Client: What surface does this nanobody cover on its target, a carboxymuconolactone decarboxylase-like domain-containing protein from Betaproteobacteria?

Target: MNTHTPRIAPQTLPLPLDLAERMNRLLPAGMPPPQIFLTVARHGELFKEMVDTGFLGPTGLADRKRLAPMLREAVILRTCATARCDYEFNLHEQTISRRMGLSDAQIADLRQAKPDAALWTPELAAVFQLVDGLVQHLDVDDATWARLRRHFDEAALIEITQLVGHYTGVAMLAALARPAPDSYR

Starting nanobody: QVQLQESGGGLVQAGDSLRLSCAASGRTFWIFEMGWFRQAPGKEREFVAGIELYIDKTHYADFVKGRFTISRDNVKNTVYLQMNSLKPEDTAVYYCAAVSIFQDLHSSEDSGYWGQGTQVTVSS

Co-folded model of the target and the binder:
Amino acid sequence: MNTHTPRIAPQTLPLPLDLAERMNRLLPAGMPPPQIFLTVARHGELFKEMVDTGFLGPTGLADRKRLAPMLREAVILRTCATARCDYEFNLHEQTISRRMGLSDAQIADLRQAKPDAALWTPELAAVFQLVDGLVQHLDVDDATWARLRRHFDEAALIEITQLVGHYTGVAMLAALARPAPDSYR
Amino acid sequence: QVQLQESGGGLVQAGDSLRLSCAASGRTFWIFEMGWFRQAPGKEREFVAGIELYIDKTHYADFVKGRFTISRDNVKNTVYLQMNSLKPEDTAVYYCAAVSIFQDLHSSEDSGYWGQGTQVTVSS
Repeated sequence: MNTHTPRIAPQTLPLPLDLAERMNRLLPAGMPPPQIFLTVARHGELFKEMVDTGFLGPTGLADRKRLAPMLREAVILRTCATARCDYEFNLHEQTISRRMGLSDAQIADLRQAKPDAALWTPELAAVFQLVDGLVQHLDVDDATWARLRRHFDEAALIEITQLVGHYTGVAMLAALARPAPDSYR
Repeated sequence: QVQLQESGGGLVQAGDSLRLSCAASGRTFWIFEMGWFRQAPGKEREFVAGIELYIDKTHYADFVKGRFTISRDNVKNTVYLQMNSLKPEDTAVYYCAAVSIFQDLHSSEDSGYWGQGTQVTVSS
């Protein structure tokens, strides 16, 4: 049985002033920092660059405000589920997922091996096939490509694909570092 | 922090319309819902309307009955309350409110951000 001892110890609180200043840009007052943020903050220069460039923001990685919030959040959750990253899935579920428009039933469904088409629009169902194909196989079949093109232009598909990559990277860091679970409820 | 500035109140006749505005400034990207409350003399503050900023989902108190519409400017950090068919009973101080990720407007009076209020007076 695994303990909650991380492999990469999180940055300790209170944070150094320069890191604390950036952390305060990401989080509402009084919110404890997510453990994955404290893990990245062990590389203080990387953490500061991510915040200063806007790559990491309050709504997560690379939010260009172009994708619909529900679509973006569903992609993130499905990526985490398919990559078997409970840590990041649970962080989003406890914090932002419902604010982005996902119901409790939809969030629970994203954990399942196959999403239930009755809960989703055709465009979201196609996106889940894209996410699963990319994460599991680095590919999708031509039928899935055709369904995606019915709903999305190429710029949107490039952005969705990059988002999948970013959160797959988060899943990899969580797998390596084993951050302790957050508790926001 | 977040600062909220209301405008658009005033004295009008029954049946008239007014549009209230609330501009948010400061660290506004943490704001997930904004809306309006009102307080008439001798009464408790009551919810009027709210909008969830990321999904544009609107909520209205029952007494609105389609007379008020909340909206937002996608470019500016501003929400509006369009008040039509005003009645003397709508006379109150109207407050803009905003809440962060863990709260909603129905329960957030003590932990949200509040404007100073703008007076709306509807005469017979």

Consultant: It covers a patch of helices and loops. The binder's CDR1 loop lies against target residues Asn24 to Pro28 and Pro58, CDR2 against Thr59, Met100 and Gly101, and CDR3 against Met31, Thr95, Ile96 and Tyr184. Both CDR1 and CDR3 reach target Arg99. Numbering runs sequentially along each chain, without an antibody scheme. All structures and binding effects here are computed, not measured.

Client: With the starting design as the reference, binder Ile55 touches target Met100 and Gly101, and binder Gln103 makes a backbone hydrogen bond to target Arg99. Which way does affinity move with tyrosine in place of Ile55 and phenylalanine in place of Gln103?

Consultant: Downward, by prediction. The variant has no reliable placement, and the two effects cannot be separated.

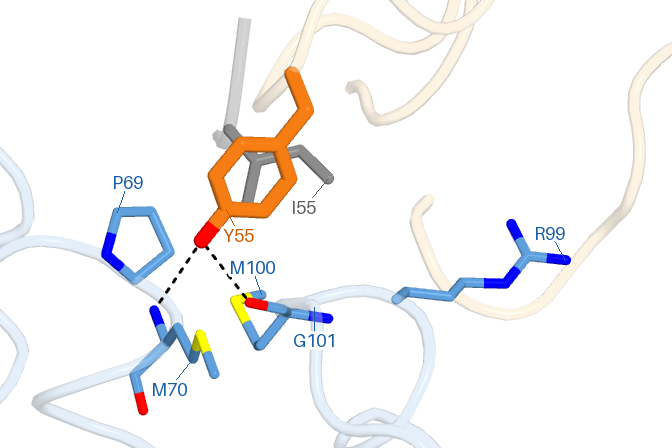
Tyrosine (orange) in place of binder Ile55 (gray), with target Pro69, Met100 and Gly101 in blue. Each close-up shows one of several predicted models, with close polar atoms joined by dashes; the text counts only contacts that most of the models share.

Client: Binder Phe32 rests on target Ile96, Arg99 and Met100. Does aspartate in its place make the association less stable?

Consultant: Yes, it is predicted to be less stable, with no clear docking position. A small, charged group probably suits this largely nonpolar spot poorly, despite the nearby arginine.

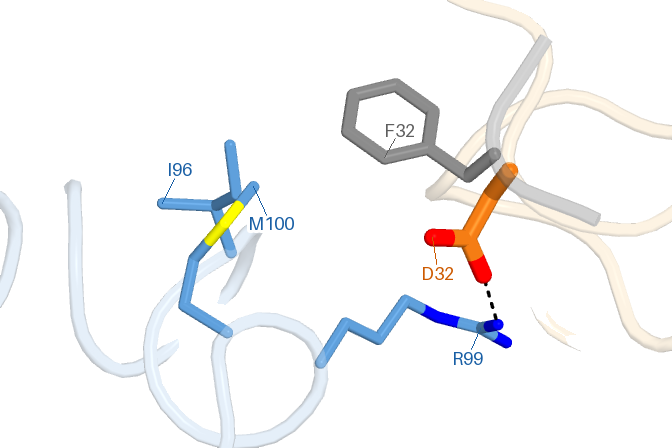
Aspartate in place of binder Phe32, with target Ile96, Arg99 and Met100.

Client: Binder Phe102 meets target Met31, Thr95 and Tyr184. Would leucine in its place compromise the hold?

Consultant: Unlikely; the predicted hold tightens, and this becomes the reference. Leucine keeps target Thr95 and Tyr184. Target Arg99 gains a salt bridge with binder Asp104 but loses its backbone hydrogen bond with binder Ile101. Leucine may fit more easily while remaining hydrophobic.

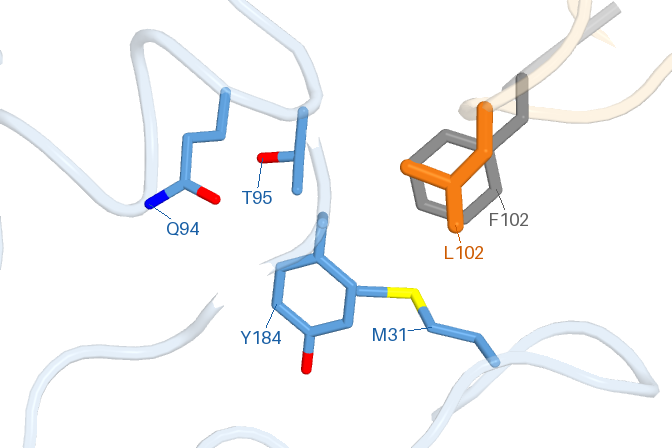
Leucine in place of binder Phe102, with target Met31, Thr95 and Tyr184.

Client: Binder Val99 only grazes target Arg99. In the model, does isoleucine in place of Val99 tighten or loosen the complex?

Consultant: It loosens the modelled complex. Isoleucine's contact is just as marginal, so the contacts do not explain the loss.

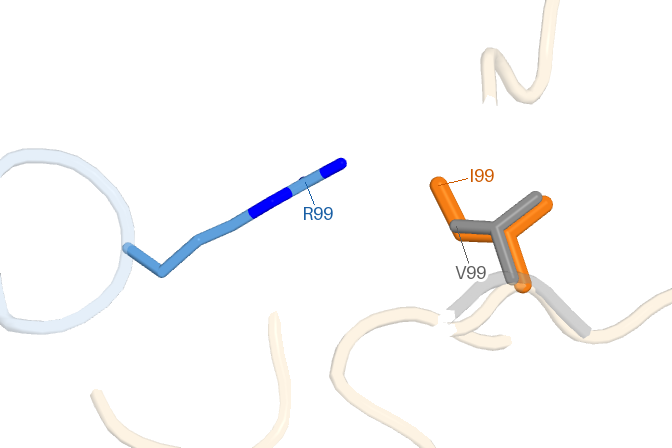
Isoleucine in place of binder Val99, with target Arg99.

Client: Binder Leu102 sits against target Thr95 and Tyr184. Where does affinity go with valine in its place?

Consultant: Predicted affinity falls. Valine touches target Met31 instead, and binder Asp104 loses its salt bridge. The shorter side chain probably cannot reach leucine's partners.

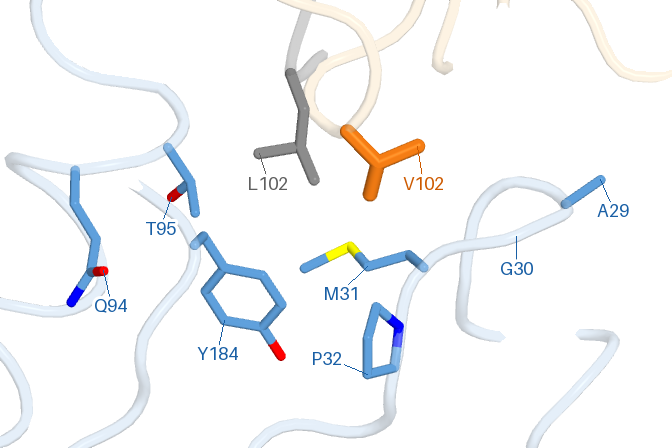
Valine in place of binder Leu102, with target Met31, Thr95 and Tyr184.

Client: Binder Phe32 and Tyr54 both touch target Met100, the former also Ile96 and Arg99. Do glutamine in place of Phe32 and methionine in place of Tyr54 destabilize the association?

Consultant: Yes, predicted stability drops sharply, and no dependable pose emerges. Removing both rings may strip away packing, though neither substitution can be blamed alone.

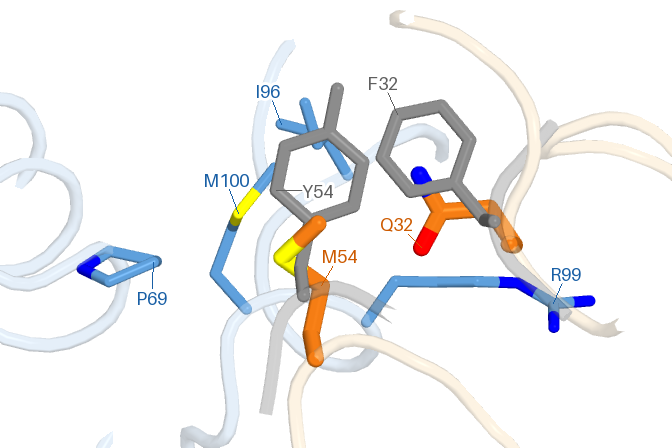
Glutamine in place of binder Phe32 and methionine in place of Tyr54, with target Pro69, Ile96, Arg99 and Met100.

Client: Binder Phe29 touches target Pro58, while binder Ser108 has no lasting contact. Would tyrosine in place of Phe29 and alanine in place of Ser108 compromise the hold?

Consultant: Unlikely; it is expected to tighten, and both enter the reference. Tyrosine keeps target Pro58, adds Thr59 and Lys65, and hydrogen-bonds to Asp63, although binder Asp104 loses its salt bridge. Alanine finds no steady partner. The new hydroxyl is a plausible cause, but its effect is not isolated.

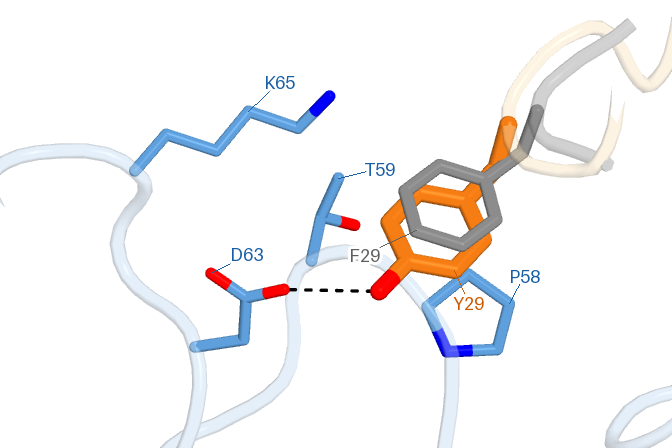
Tyrosine in place of binder Phe29, with target Pro58, Thr59, Asp63 and Lys65.

Client: Binder Ser100 makes a backbone hydrogen bond to target Arg99. Does threonine in place of Ser100 tighten or loosen the complex?

Consultant: Neither; modelled binding is about the same, so serine stays. Threonine trades that bond for packing against target Pro28, and binder Trp30 loses a hydrogen bond. The changes may cancel.

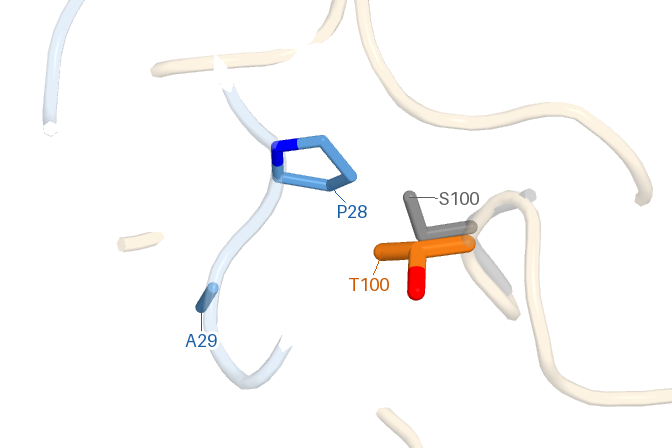
Threonine in place of binder Ser100, with target Pro28 and Ala29.

Client: Binder Trp30 lies on target Leu26, Leu27, Pro28 and Pro58, hydrogen-bonding to the Leu26 backbone. Binder Phe32 still covers target Ile96, Arg99 and Met100. Which way does affinity move with valine in place of Trp30 and isoleucine in place of Phe32?

Consultant: Downward, the model predicts. Valine retains only target Pro28, and isoleucine only target Arg99. Together, these branched side chains seem too small to replace the broad rings.

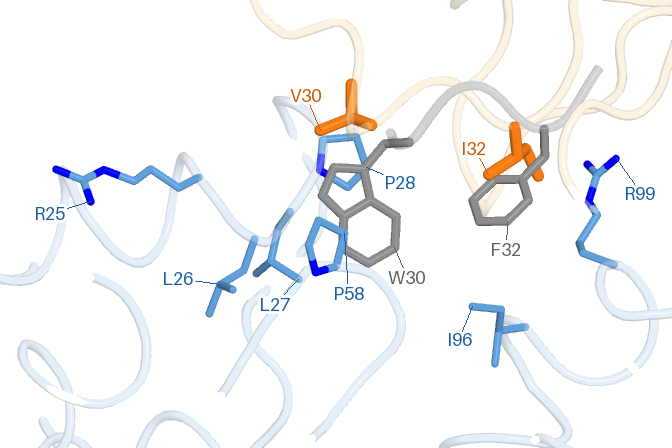
Valine in place of binder Trp30 and isoleucine in place of Phe32, with target Leu26, Pro28, Pro58, Ile96 and Arg99.

Client: Binder Tyr29 bonds to target Asp63, and binder Glu33 forms a salt bridge with target Arg99. Do phenylalanine in place of Tyr29 and aspartate in place of Glu33 make the association less stable?

Consultant: Yes, computed stability declines. Aspartate preserves the bridge, while phenylalanine touches target Arg25 and Pro58 but loses Thr59, Asp63 and Lys65. The missing hydroxyl may matter, as may the shorter acid.

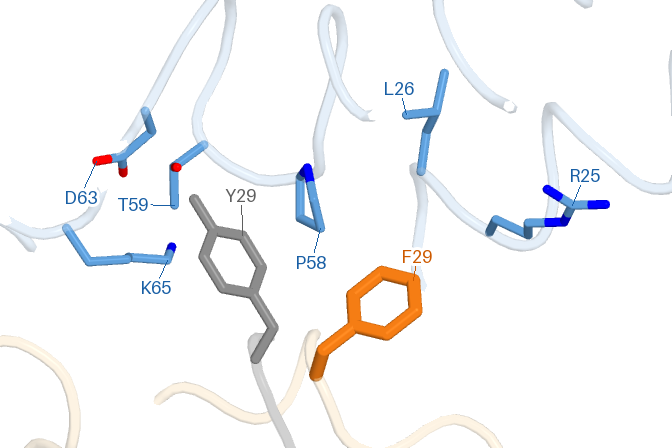
Phenylalanine in place of binder Tyr29, with target Arg25, Pro58, Thr59 and Asp63.

Client: Binder Tyr29 also touches target Pro58, Thr59 and Lys65. Binder Ile101 meets target Thr95 and Ile96, with a backbone hydrogen bond to Arg99. Would proline in place of Tyr29 and tyrosine in place of Ile101 compromise the hold?

Consultant: Yes, the predicted hold weakens. Proline merely brushes target Pro58, and binder Trp30 loses target Leu26. The new tyrosine reaches target Met31, Thr95, Ile96 and Arg99, so losses in CDR1 may outweigh any gain in CDR3.

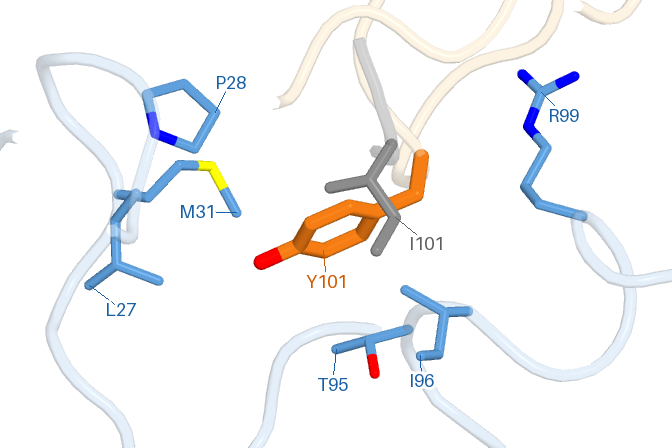
Tyrosine in place of binder Ile101, with target Met31, Thr95, Ile96 and Arg99.

Client: In this reference, binder Leu102 touches target Met31, Thr95 and Tyr184. Does alanine in its place tighten or loosen the complex?

Consultant: It greatly loosens the modelled complex, leaving the binder's position uncertain. Together with the valine result, this suggests that the site needs a longer hydrophobic side chain.

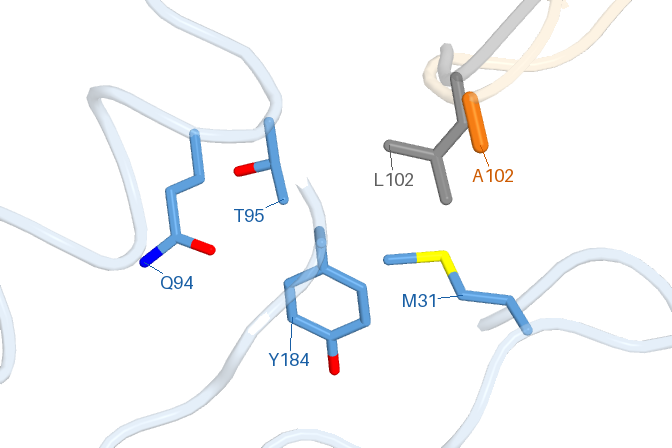
Alanine in place of binder Leu102, with target Met31, Thr95 and Tyr184.

Client: Returning to binder Ser100 and its backbone bond to target Arg99, where does affinity go with histidine in place of the serine?

Consultant: Predicted affinity stays about level, and serine remains. Like threonine, histidine leans on target Pro28, suggesting a tolerant position. Binder Tyr29 also switches its hydrogen bond from target Asp63 to the backbone of target Arg25.

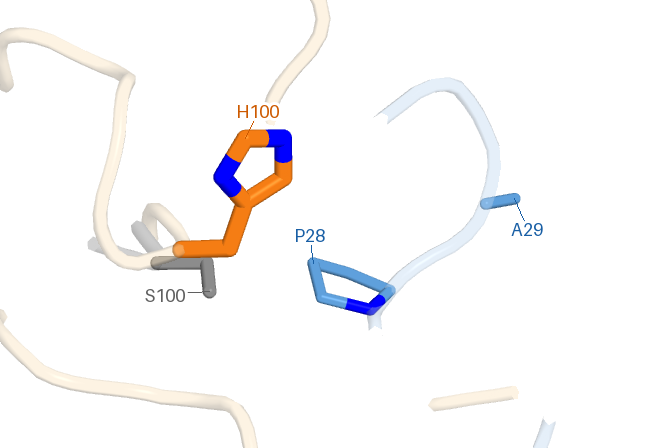
Histidine in place of binder Ser100, with target Pro28 and Ala29.

Client: Binder Ile101 lies against target Thr95 and Ile96. Does aspartate in its place destabilize the association?

Consultant: Yes, the association is predicted to be far less stable, with no trustworthy pose. Burying a charge against this surface is probably costly.

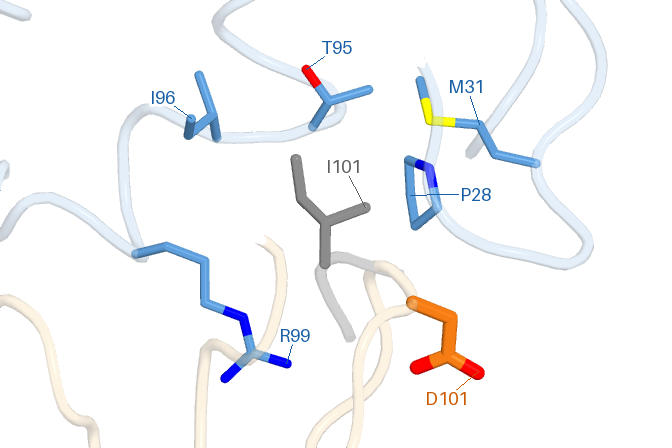
Aspartate in place of binder Ile101, overlaid on the reference pose, with target Thr95, Ile96 and Arg99.

Client: Would histidine in place of binder Phe32, which contacts target Ile96, Arg99 and Met100, compromise the hold?

Consultant: Unlikely; the computed hold tightens, making this the reference. Histidine touches only target Arg99, and binder Glu33 loses its salt bridge. However, binder Tyr54 and Ile101 now pack against that arginine, and Ile101 also reaches target Pro28. A smaller ring may let its neighbors close in while keeping a flat face that aspartate lacks.

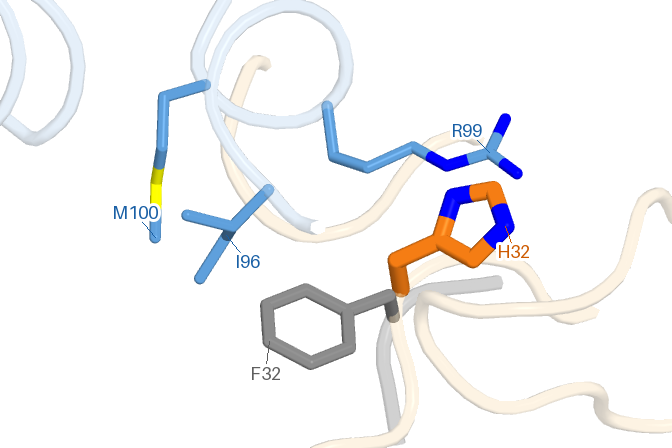
Histidine in place of binder Phe32, with target Ile96, Arg99 and Met100.

Client: Binder Tyr29 now contacts target Pro58, Thr59 and Asp63, and binder Ile55 contacts target Met100 and Gly101. Does proline in place of both Tyr29 and Ile55 tighten or loosen the complex?

Consultant: The modelled complex becomes much looser, without a settled arrangement. The prolines may both remove packing and distort the loops; their separate shares are unknown.

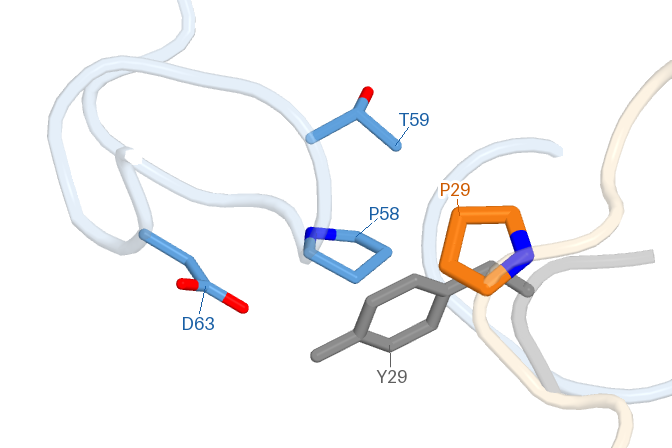
Proline in place of binder Tyr29, with target Pro58, Thr59 and Asp63.

Client: Binder Tyr29 has those same partners, and binder His32 rests on target Arg99. Which way does affinity move with phenylalanine in place of both Tyr29 and His32?

Consultant: Steeply downward, by prediction. Binder Phe29 keeps only target Pro58. Binder Phe32 recovers its earlier contacts and the Glu33 bridge returns, but Tyr54 and Ile101 stop packing against target Arg99. The bridge apparently cannot offset the combined losses.

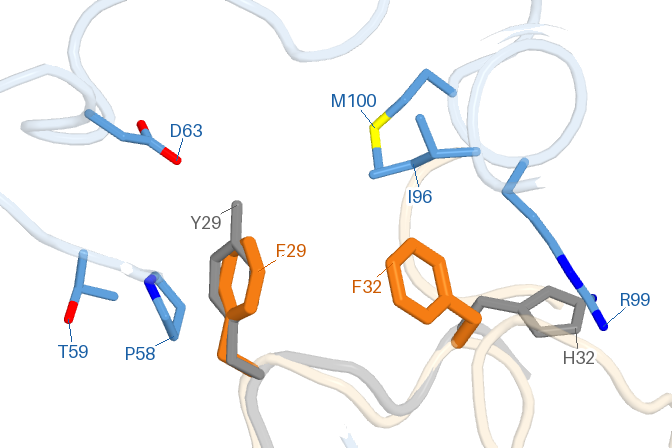
Phenylalanine in place of binder Tyr29 and His32, with target Pro58, Asp63, Ile96, Arg99 and Met100.

Client: Does tryptophan in place of binder Tyr29, which touches target Pro58 and Thr59 and bonds to Asp63, make the association less stable?

Consultant: No, predicted stability is about the same, and tyrosine stays. Tryptophan touches only target Pro58. Its larger ring may compensate, so the hydrogen bond does not appear essential.

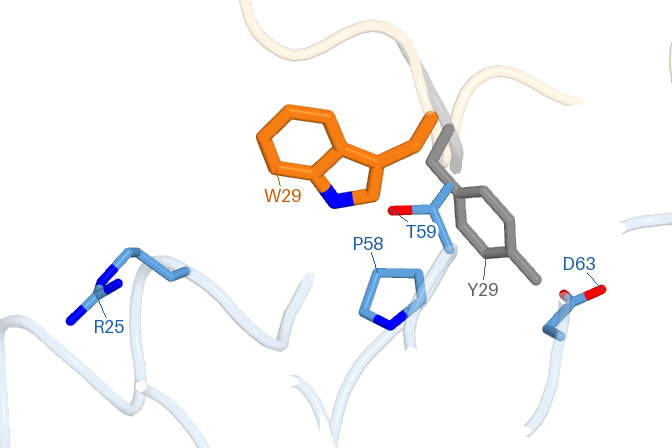
Tryptophan in place of binder Tyr29, with target Arg25, Pro58, Thr59 and Asp63.

Client: Which design comes out best overall?

Consultant: The one with tyrosine in place of Phe29, histidine in place of Phe32, leucine in place of Phe102 and alanine in place of Ser108. Its predicted binding is far better than the starting design's, and its interface is confidently modelled.

Final nanobody: QVQLQESGGGLVQAGDSLRLSCAASGRTYWIHEMGWFRQAPGKEREFVAGIELYIDKTHYADFVKGRFTISRDNVKNTVYLQMNSLKPEDTAVYYCAAVSILQDLHSAEDSGYWGQGTQVTVSS

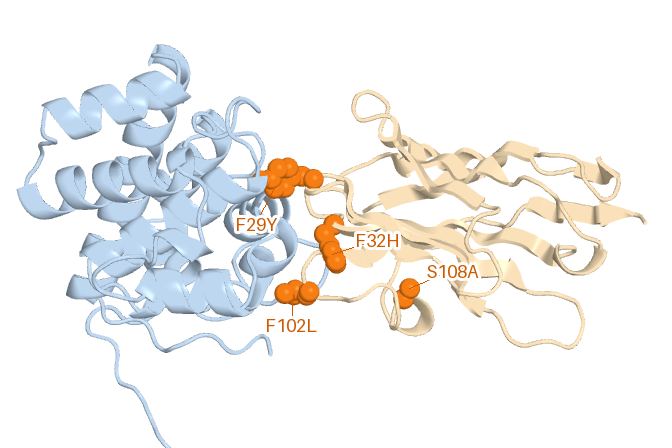
The whole final complex, with the target pale blue, the binder pale orange and side chains that differ from the start as orange spheres.

Client: What does this target want from a binder?

Consultant: The predictions favor surrounding target Arg99, with packing from binder His32, Tyr54 and Ile101, backbone hydrogen bonds from Ile101 and Gln103, and a salt bridge from Asp104. At binder position 32 they favor a compact ring, and at 101 a hydrophobic side chain against target Thr95 and Ile96. At binder position 102, leucine does better against target Met31, Thr95 and Tyr184 than the larger or smaller alternatives tried.

They also favor tyrosine or tryptophan at binder position 29, beside target Pro58. Binder Trp30, over target Leu26 to Pro28, and binder Tyr54 and Ile55, against target Met100, look worth keeping, though each is changed only in paired substitutions. Binder position 100 tolerates threonine or histidine.

In the binder, the predictions argue against aspartate at 32 or 101, short side chains at 102, isoleucine at 99 and, less certainly, proline at 29 or 55.